A minibinder against an Activator of Hsp90 ATPase homologue 1/2-like C-terminal domain-containing protein from Sphingobacterium

Target sequence: MDTSNKATFTFSKDKKSVEITRHFNAPLPLVWKAWTEAAILDKWWAPKPWKSETRKMLFANEGQRLYCMCGPAGERSWGLITFHDIKPQVGFAITDAFCDESGRVNNDFPSTHWEIRLEEKEGTNLVNVLTSSKEEDMKQLIDMGFQEGYAMALDNLEEWLRGQKT

Starting binder, 70 residues: MTEEEREELKDRFRRIFKNPKYRKLFLEHLGENPDDVDDEYLDILIEQMVEENDRESIFAYLSVIFGRAR

In silico complex, binder last:
């Protein structure tokens, strides 16, 4: 496995945002599909051995993805993504929140805001910007394994993309 | 994992669980009643989680259950 293409995490000075970058040796339209189609998201979104199971998804402005992160011991953790600012094959934004299986948001946990951008450059550069309202929320996400979990998910995406070439 | 890496992970869980909401979530996922678990028993559960699992499994659990910011 080529590990030289790991994700890079760069935090803002106010510590309220992080920019995540990763290069994929894959065509932009394929990476776009992987970020926008439920069947493909379910193949890479969860760090192993967890699995993502999308219950419903509408990829449109103000559309939503209701999904479950399903653990190896039967654990289930629901999320609700709302899509914003879709620019086909360029990018979009999301709000991601913990919820119950009916999609009712759990206000005990913060939601997050993401910007996703794809850039064609001898393959595809992924640029994410994750923003929190407070520095303390960002520190907690780091303590809770956000960087490691997302890096593992992006490794799954790279693996899936490589499988499409063969 | 090294013993040093395992101790860092145990400390990470302890920091997270200073917040009662996250402690409750952890205990409920383990099938425990949060009202029945004192700090000593919580520490035993943390030690079991970290000692019985590899690094990747621990971070997958942490990030999915607590740190989902994707």
């Amino acid at each position: 496995m080529d590990t030289s293409n790991k994700a890079t995490f760069t935090f803002s000075k106010d510590k309220k945002s992080v920019e995540i970058t990763r290069h994929f040796n894959a065509p932009l339209p394929l990476v776009w599909k992987a970020w926008t189609e439920a069947a493909i998201l379910d193949k890479w979104w969860a760090p192993k051995p967890w699995k993502s199971e999308t219950r419903k998804m509408l990829f449109a402005n103000e559309g939503q993805r209701l999904y479950c992160m399903c653990g190896p011991a039967g654990e289930r953790s629901w999320g609700l993504i709302t899509f914003h600012d879709i620019k086909p094959q360029v990018g979009f934004a999301i709000t991601d929140a913990f919820c119950d299986e009916s999609g009712r948001v759990n206000n005990d946990f913060p939601s997050t805001h993401w910007e996703i951008r794809l850039e064609e450059k001898e393959g595809t550069n992924l640029v994410n910007v994750l923003t929190s309202s407070k520095e303390e929320d960002m520190k907690q996400l780091i303590d809770m394994g956000f960087q490691e979990g997302y890096a593992m998910a992006l490794d799954n995406l790279e693996e899936w993309l490589r499988g499409q070439k063969t | 994992m090294t013993e040093e890496e395992r101790e860092e992970l145990k400390d990470r869980f302890r920091r997270i669980f200073k917040n009662p909401k996250y402690r409750k979530l952890f205990l409920e996922h383990l099938g425990e009643n949060p009202d029945d678990v004192d700090d000593e028993y919580l520490d035993i559960l943390i030690e079991q989680m970290v000692e019985e699992n590899d690094r990747e499994s621990i971070f997958a659990y942490l990030s999915v259950i607590f740190g989902r910011a994707r």

All structures and effects described here were predicted by computation, and none was measured. In the starting model, binder helices 1 and 2 lay against target D108, F109 and the helical stretch I142 to M144. Binder helix 4 ran past target P47, W50, M144 and M152, and the binder's tail, residues 68 to 70, reached among the target's strands and aromatic side chains, including F98, W114 and F146. Each design mutated the reference, meaning the best binder so far, and was compared with it.

1. R15->I + E56->P + I65->F greatly reduced predicted binding. Binder position 15 lost its salt bridge to target D143, P56 only grazed target M152, and F65 spread from target W50 onto E75 and S77. The lost charge pair or a proline within helix 4 could have been responsible, but neither was tested alone.

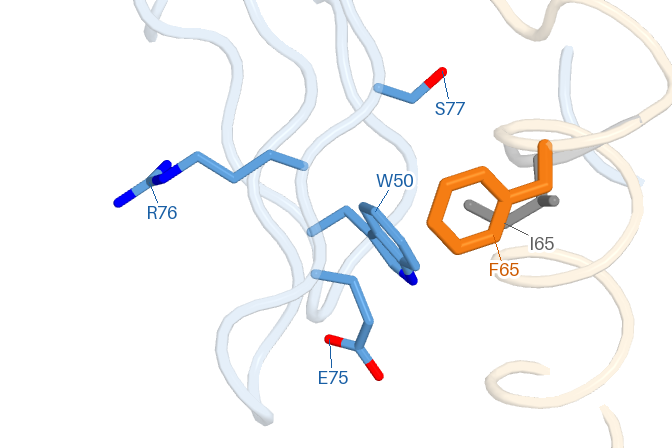
I65->F beside target W50, E75, R76 and S77, with the old side chain gray, the new one orange and target residues blue. Each close-up shows one of several predicted models, with close polar atoms joined by dashes; the text counts only contacts that most of the models share.

2. With R12->Y + A69->I + R70->V, predicted binding fell sharply. In helix 1, Y12 kept a hydrogen bond to the backbone of target D143 but not I142. In the tail, I69 gave up alanine's contacts with target L130, L141 and F146, while V70 still packed on target W45 and W114. The binder's R15 salt bridge also went, leaving several possible causes.

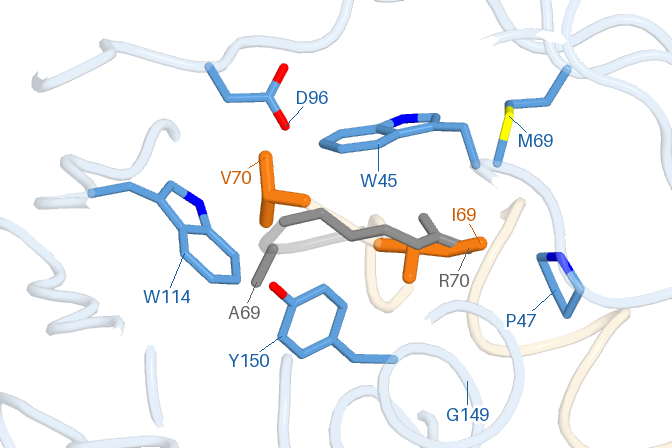
A69->I and R70->V with target W45, D96 and W114.

3. A60->M alone caused a large reduction in predicted binding. The alanine, in helix 4, had rested against target P47, and with methionine the binder could not be placed reliably. There was probably too little room for a long side chain.

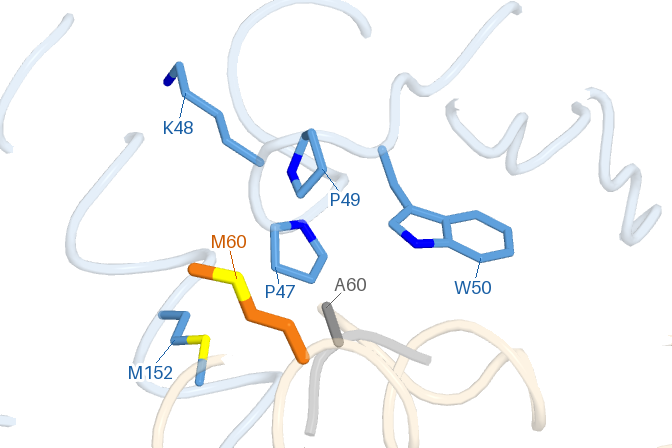
A60->M near target P47, K48 and W50.

4. F66->I reduced predicted binding. Both side chains packed on target M144 from helix 4, but binder R12, R68 and A69 each lost a contact. A flat ring may have fitted the methionine better than a beta-branched side chain.

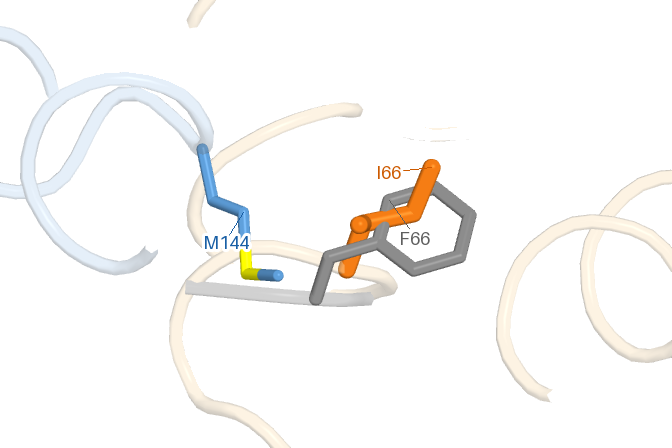
F66->I and target M144.

5. For R15->N + A60->F + V64->F, predicted binding was greatly reduced. No trustworthy pose emerged. The mutations removed the charge that paired with target D143 and put rings where small residues had met target P47 and W50. Crowding at binder position 60 would agree with design 3, though the effects could not be separated.

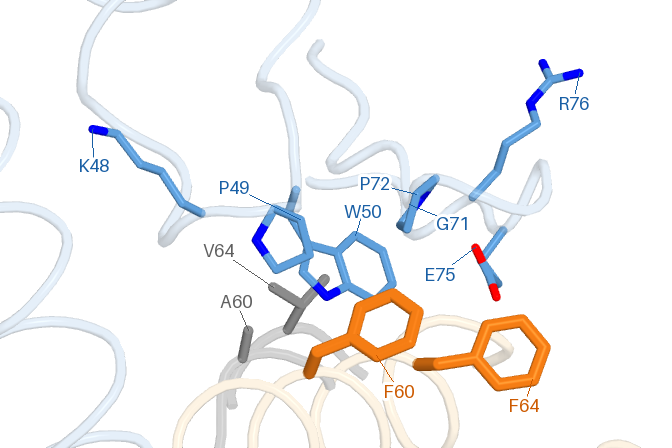
A60->F and V64->F near target K48, W50 and E75.

6. E56->M left predicted binding essentially unchanged. Methionine packed on target M152 as glutamate had, suggesting that this helix 4 contact did not depend on charge. Binder R12 gained a salt bridge to target E148, while a few contacts elsewhere lapsed.

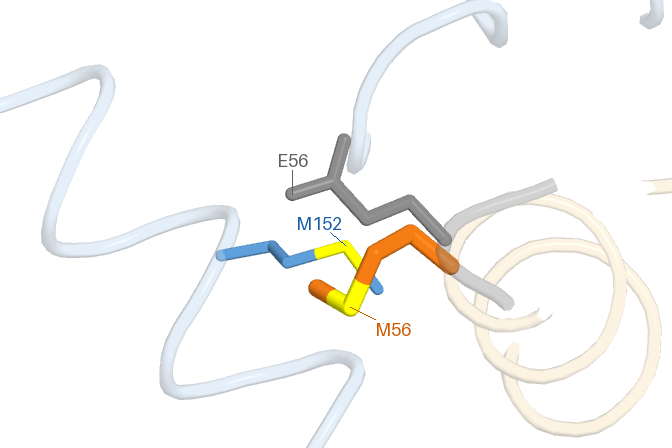
E56->M and target M152.

7. Predicted binding was about the same after A69->G. The alanine had packed on target L130, L141 and F146 and made a backbone hydrogen bond to W114, whereas glycine merely brushed W114 and F146. Those tail contacts apparently contributed little.

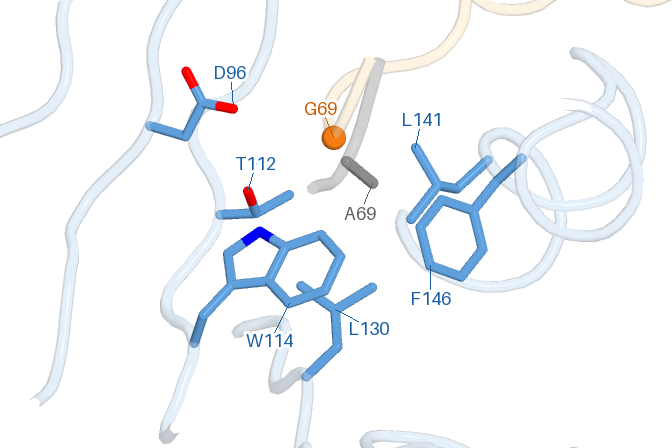
A69->G among target W114, L130, L141 and F146.

8. R12->Y, this time by itself, greatly reduced predicted binding. Arginine had hydrogen bonded to the backbone of target I142 and D143, and tyrosine left the pose uncertain. A flexible, positive side chain presumably suited these carbonyls and the nearby acids. This mutation could have accounted for design 2 on its own.

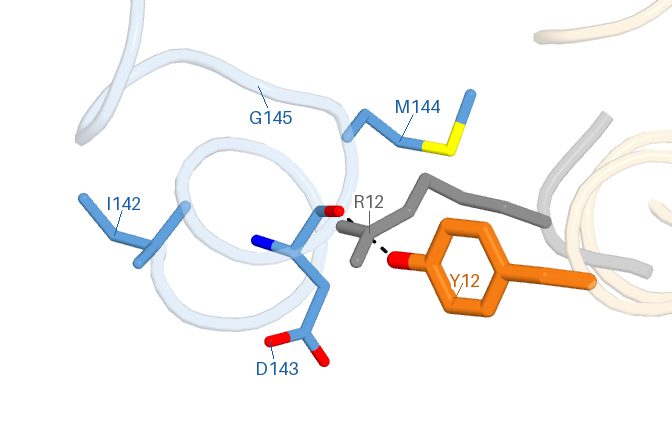
R12->Y beside target I142, D143 and M144.

9. R12->K + R68->A + A69->L made no appreciable difference to predicted binding. K12 kept the positive charge and the hydrogen bond to the target's D143 backbone. The tail rearranged: A68 lost arginine's hydrogen bonds to target S77 and W78 and touched F146, while L69 moved onto target P47, G149 and Y150. It seemed able to settle in more than one way.

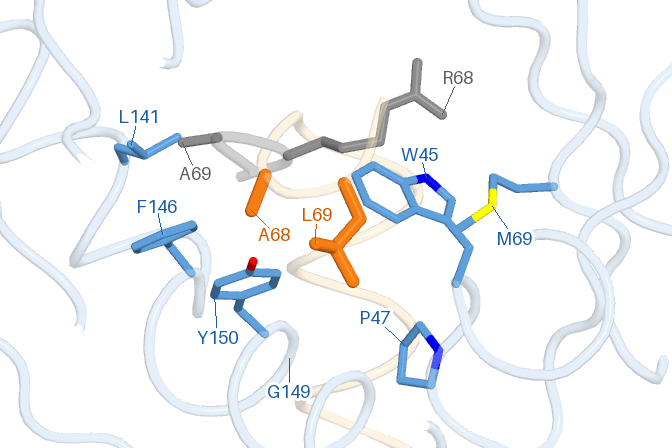
R68->A and A69->L with target P47, F146 and Y150, the old binder overlaid on the new pose.

10. A60->Q reduced predicted binding by a wide margin. Glutamine still touched target P47, reached M152 and hydrogen bonded to the K48 backbone, but binder R12, L25 and R68 lost interactions. As with methionine, the added length probably disturbed the seating of helix 4.

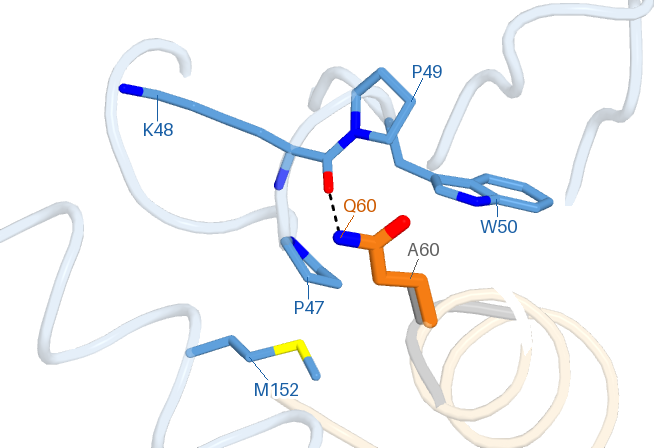
A60->Q with target P47, K48 and M152.

11. With R68->Y, predicted binding held roughly level. Tyrosine left arginine's site at target M69, S77 and F98, packed on W114, F146, G149 and Y150, and hydrogen bonded to the W45 and G149 backbones. Binder A69 lost contacts in the process, which may have offset the new ones.

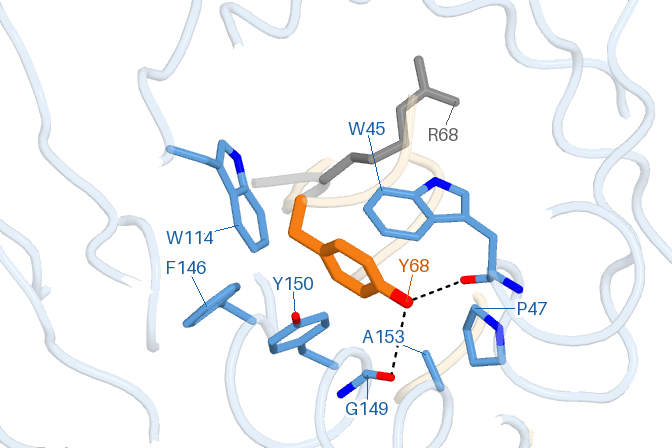
R68->Y among target W45, W114, F146 and Y150.

12. F59->Q had no clear effect on predicted binding. This helix 4 position kept its packing on target E148 and lost G145, while binder R12 paired with E148. The aromatic ring appeared dispensable.

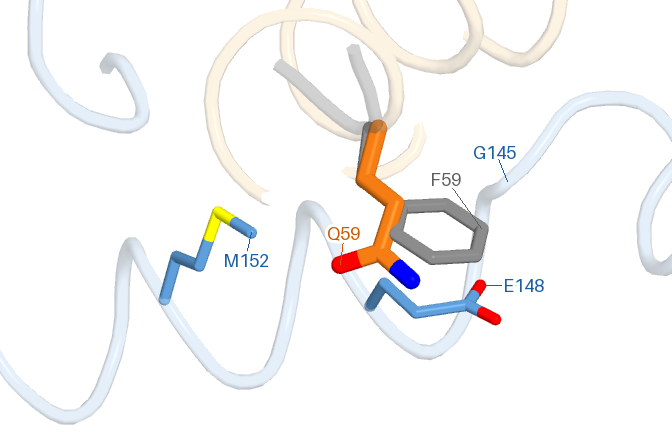
F59->Q near target G145, E148 and M152.

13. Predicted binding was reduced by L62->A. The leucine had been only marginally in touch with target D143 and M144, so its direct contacts hardly explained the drop. Binder R12 lost its hydrogen bond to target I142, and the leucine may have helped hold helix 4 against the rest of the binder.

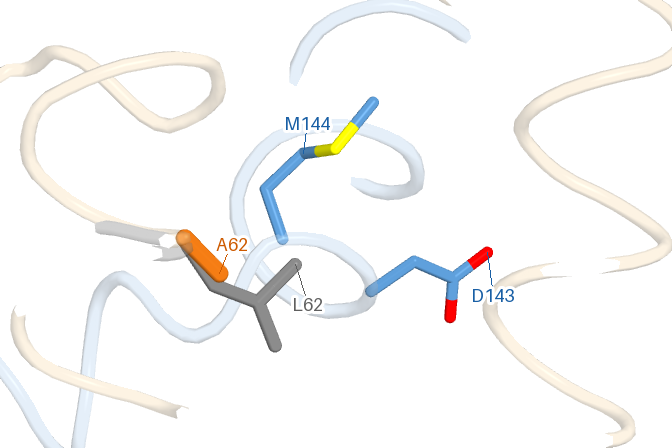
L62->A beside target D143 and M144.

14. Y22->K + F59->L + R68->I left predicted binding about where it was. In helix 2, K22 preserved the packing on target F109 and M144 and added a hydrogen bond to Q140. L59 lay on target E148, and I68 entered the largely nonpolar pocket of target T112, W114, L130, L141 and F146, as binder A69 lost its contacts there. Individual gains and losses could have cancelled.

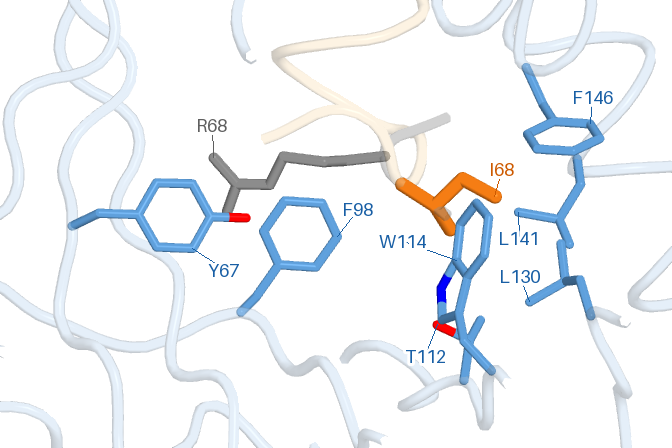
R68->I among target T112, W114, L130, L141 and F146.

15. After R68->W, predicted binding was effectively unchanged. Much like tyrosine, the indole left the site at target S77 for W45, W114, F146 and Y150, and binder A69 again lost contacts. Extensive aromatic packing by the tail brought no net benefit.

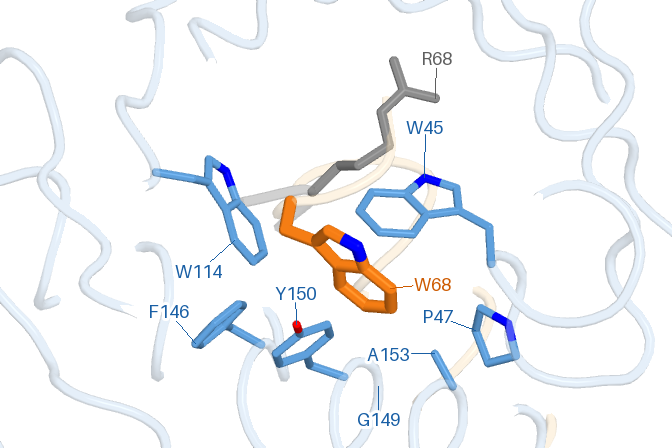
R68->W among target W45, W114, F146 and Y150.

16. F59->L on its own improved predicted binding, and this design became the reference. Leucine packed on target E148 and M152, where phenylalanine had met G145 and E148. Binder I16 and L62 gained packing on target D143 and M144, respectively, and binder R12 formed the E148 salt bridge. That bridge had appeared before without benefit, so a better fit of the compact hydrophobe against the target helix was the likelier explanation. The accompanying mutations in design 14 may have masked it.

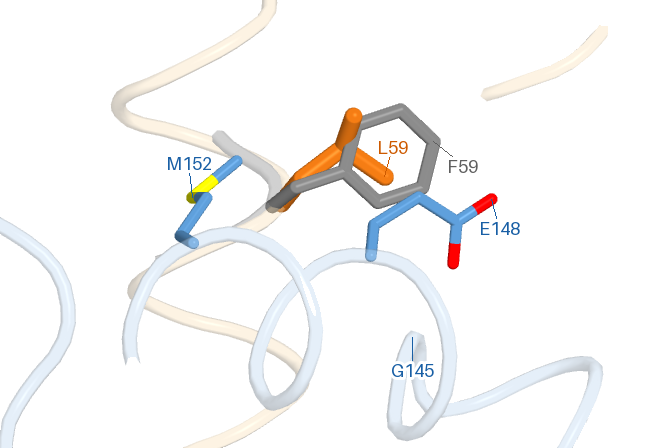
F59->L with target G145, E148 and M152.

17. K21->N + V64->A + R68->P, added to L59, improved predicted binding and gave the next reference. N21 kept lysine's hydrogen bond to the target's D108 backbone and its packing on F109. A64 released target P47 but stayed on W50 and M69. P68 left the S77 site for target T112, W114, L141 and F146, and binder I65 and A69 gained backbone hydrogen bonds to target S77 and W45, respectively. Proline may have stiffened the tail in a favorable shape, but no mutation was isolated.

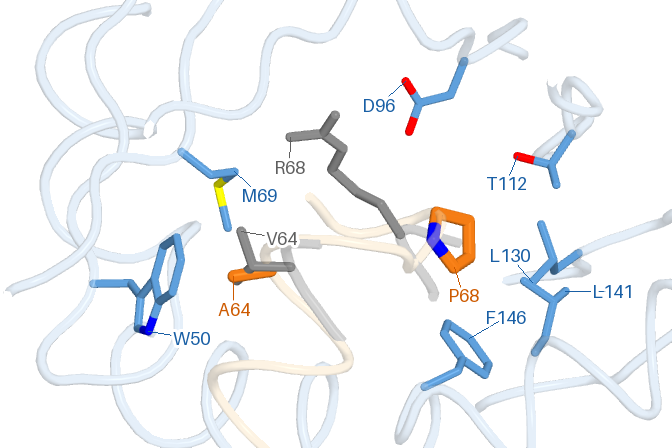
V64->A and R68->P with target W50, M69, T112, L141 and F146.

18. A69->G, tried on this new reference, left predicted binding much the same. Glycine lost the packing on target W114, kept the backbone hydrogen bond to W45 and added others to target Y67 and D96. As in design 7, the methyl group seemed unnecessary.

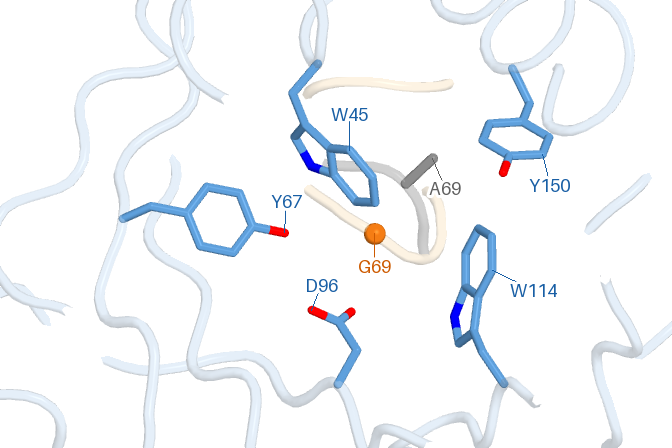
A69->G near target W45, Y67, D96 and W114.

19. I65->L produced no notable change in predicted binding. Leucine retained the packing on target W50 and the backbone hydrogen bond to S77, but lost E75. Either aliphatic shape apparently served at this end of helix 4.

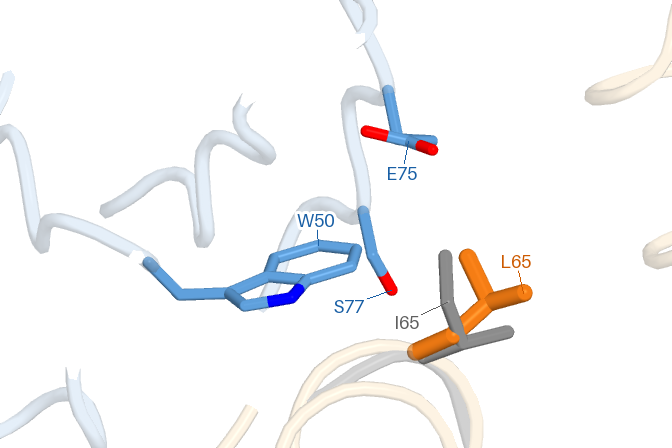
I65->L with target W50, E75 and S77.

The best binder overall was design 17, carrying K21->N + F59->L + V64->A + R68->P. Its interface was modelled with confidence, and its predicted binding was greatly improved over the start.

Final sequence: MTEEEREELKDRFRRIFKNPNYRKLFLEHLGENPDDVDDEYLDILIEQMVEENDRESILAYLSAIFGPAR

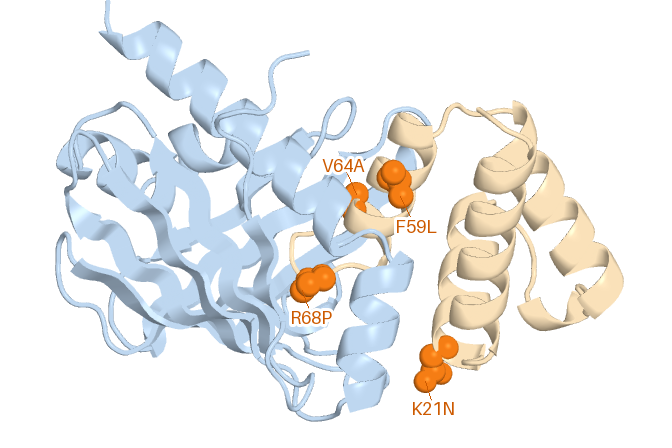
The final complex, with the target pale blue, the binder pale orange and the side chains that differ from the start as orange spheres.

The predictions favored a binder that covered both the target helix around D143 and M144 and the P47 to W50 loop. Facing the acidic D143 and E148, binder position 12 suited a flexible positive residue, arginine or, in one combination, lysine. Binder R15 added a salt bridge, though its value was never isolated. Target M144 was enclosed by binder I16, Y22, L62 and F66, and the binder's Y22 and L25 covered target F109.

Along binder helix 4, fit seemed to matter more than the amount of contact. The models favored leucine at 59, alanine at 60 against target P47, and isoleucine or leucine at 65 against target W50. Position 56 accepted glutamate or methionine. The tail tolerated many side chains, with the best design combining P68 in the target's W114 and F146 pocket with N21 and A64. The binder changes to avoid, by these predictions, were anything bulkier than alanine at 60, tyrosine at 12, alanine at 62 and isoleucine at 66.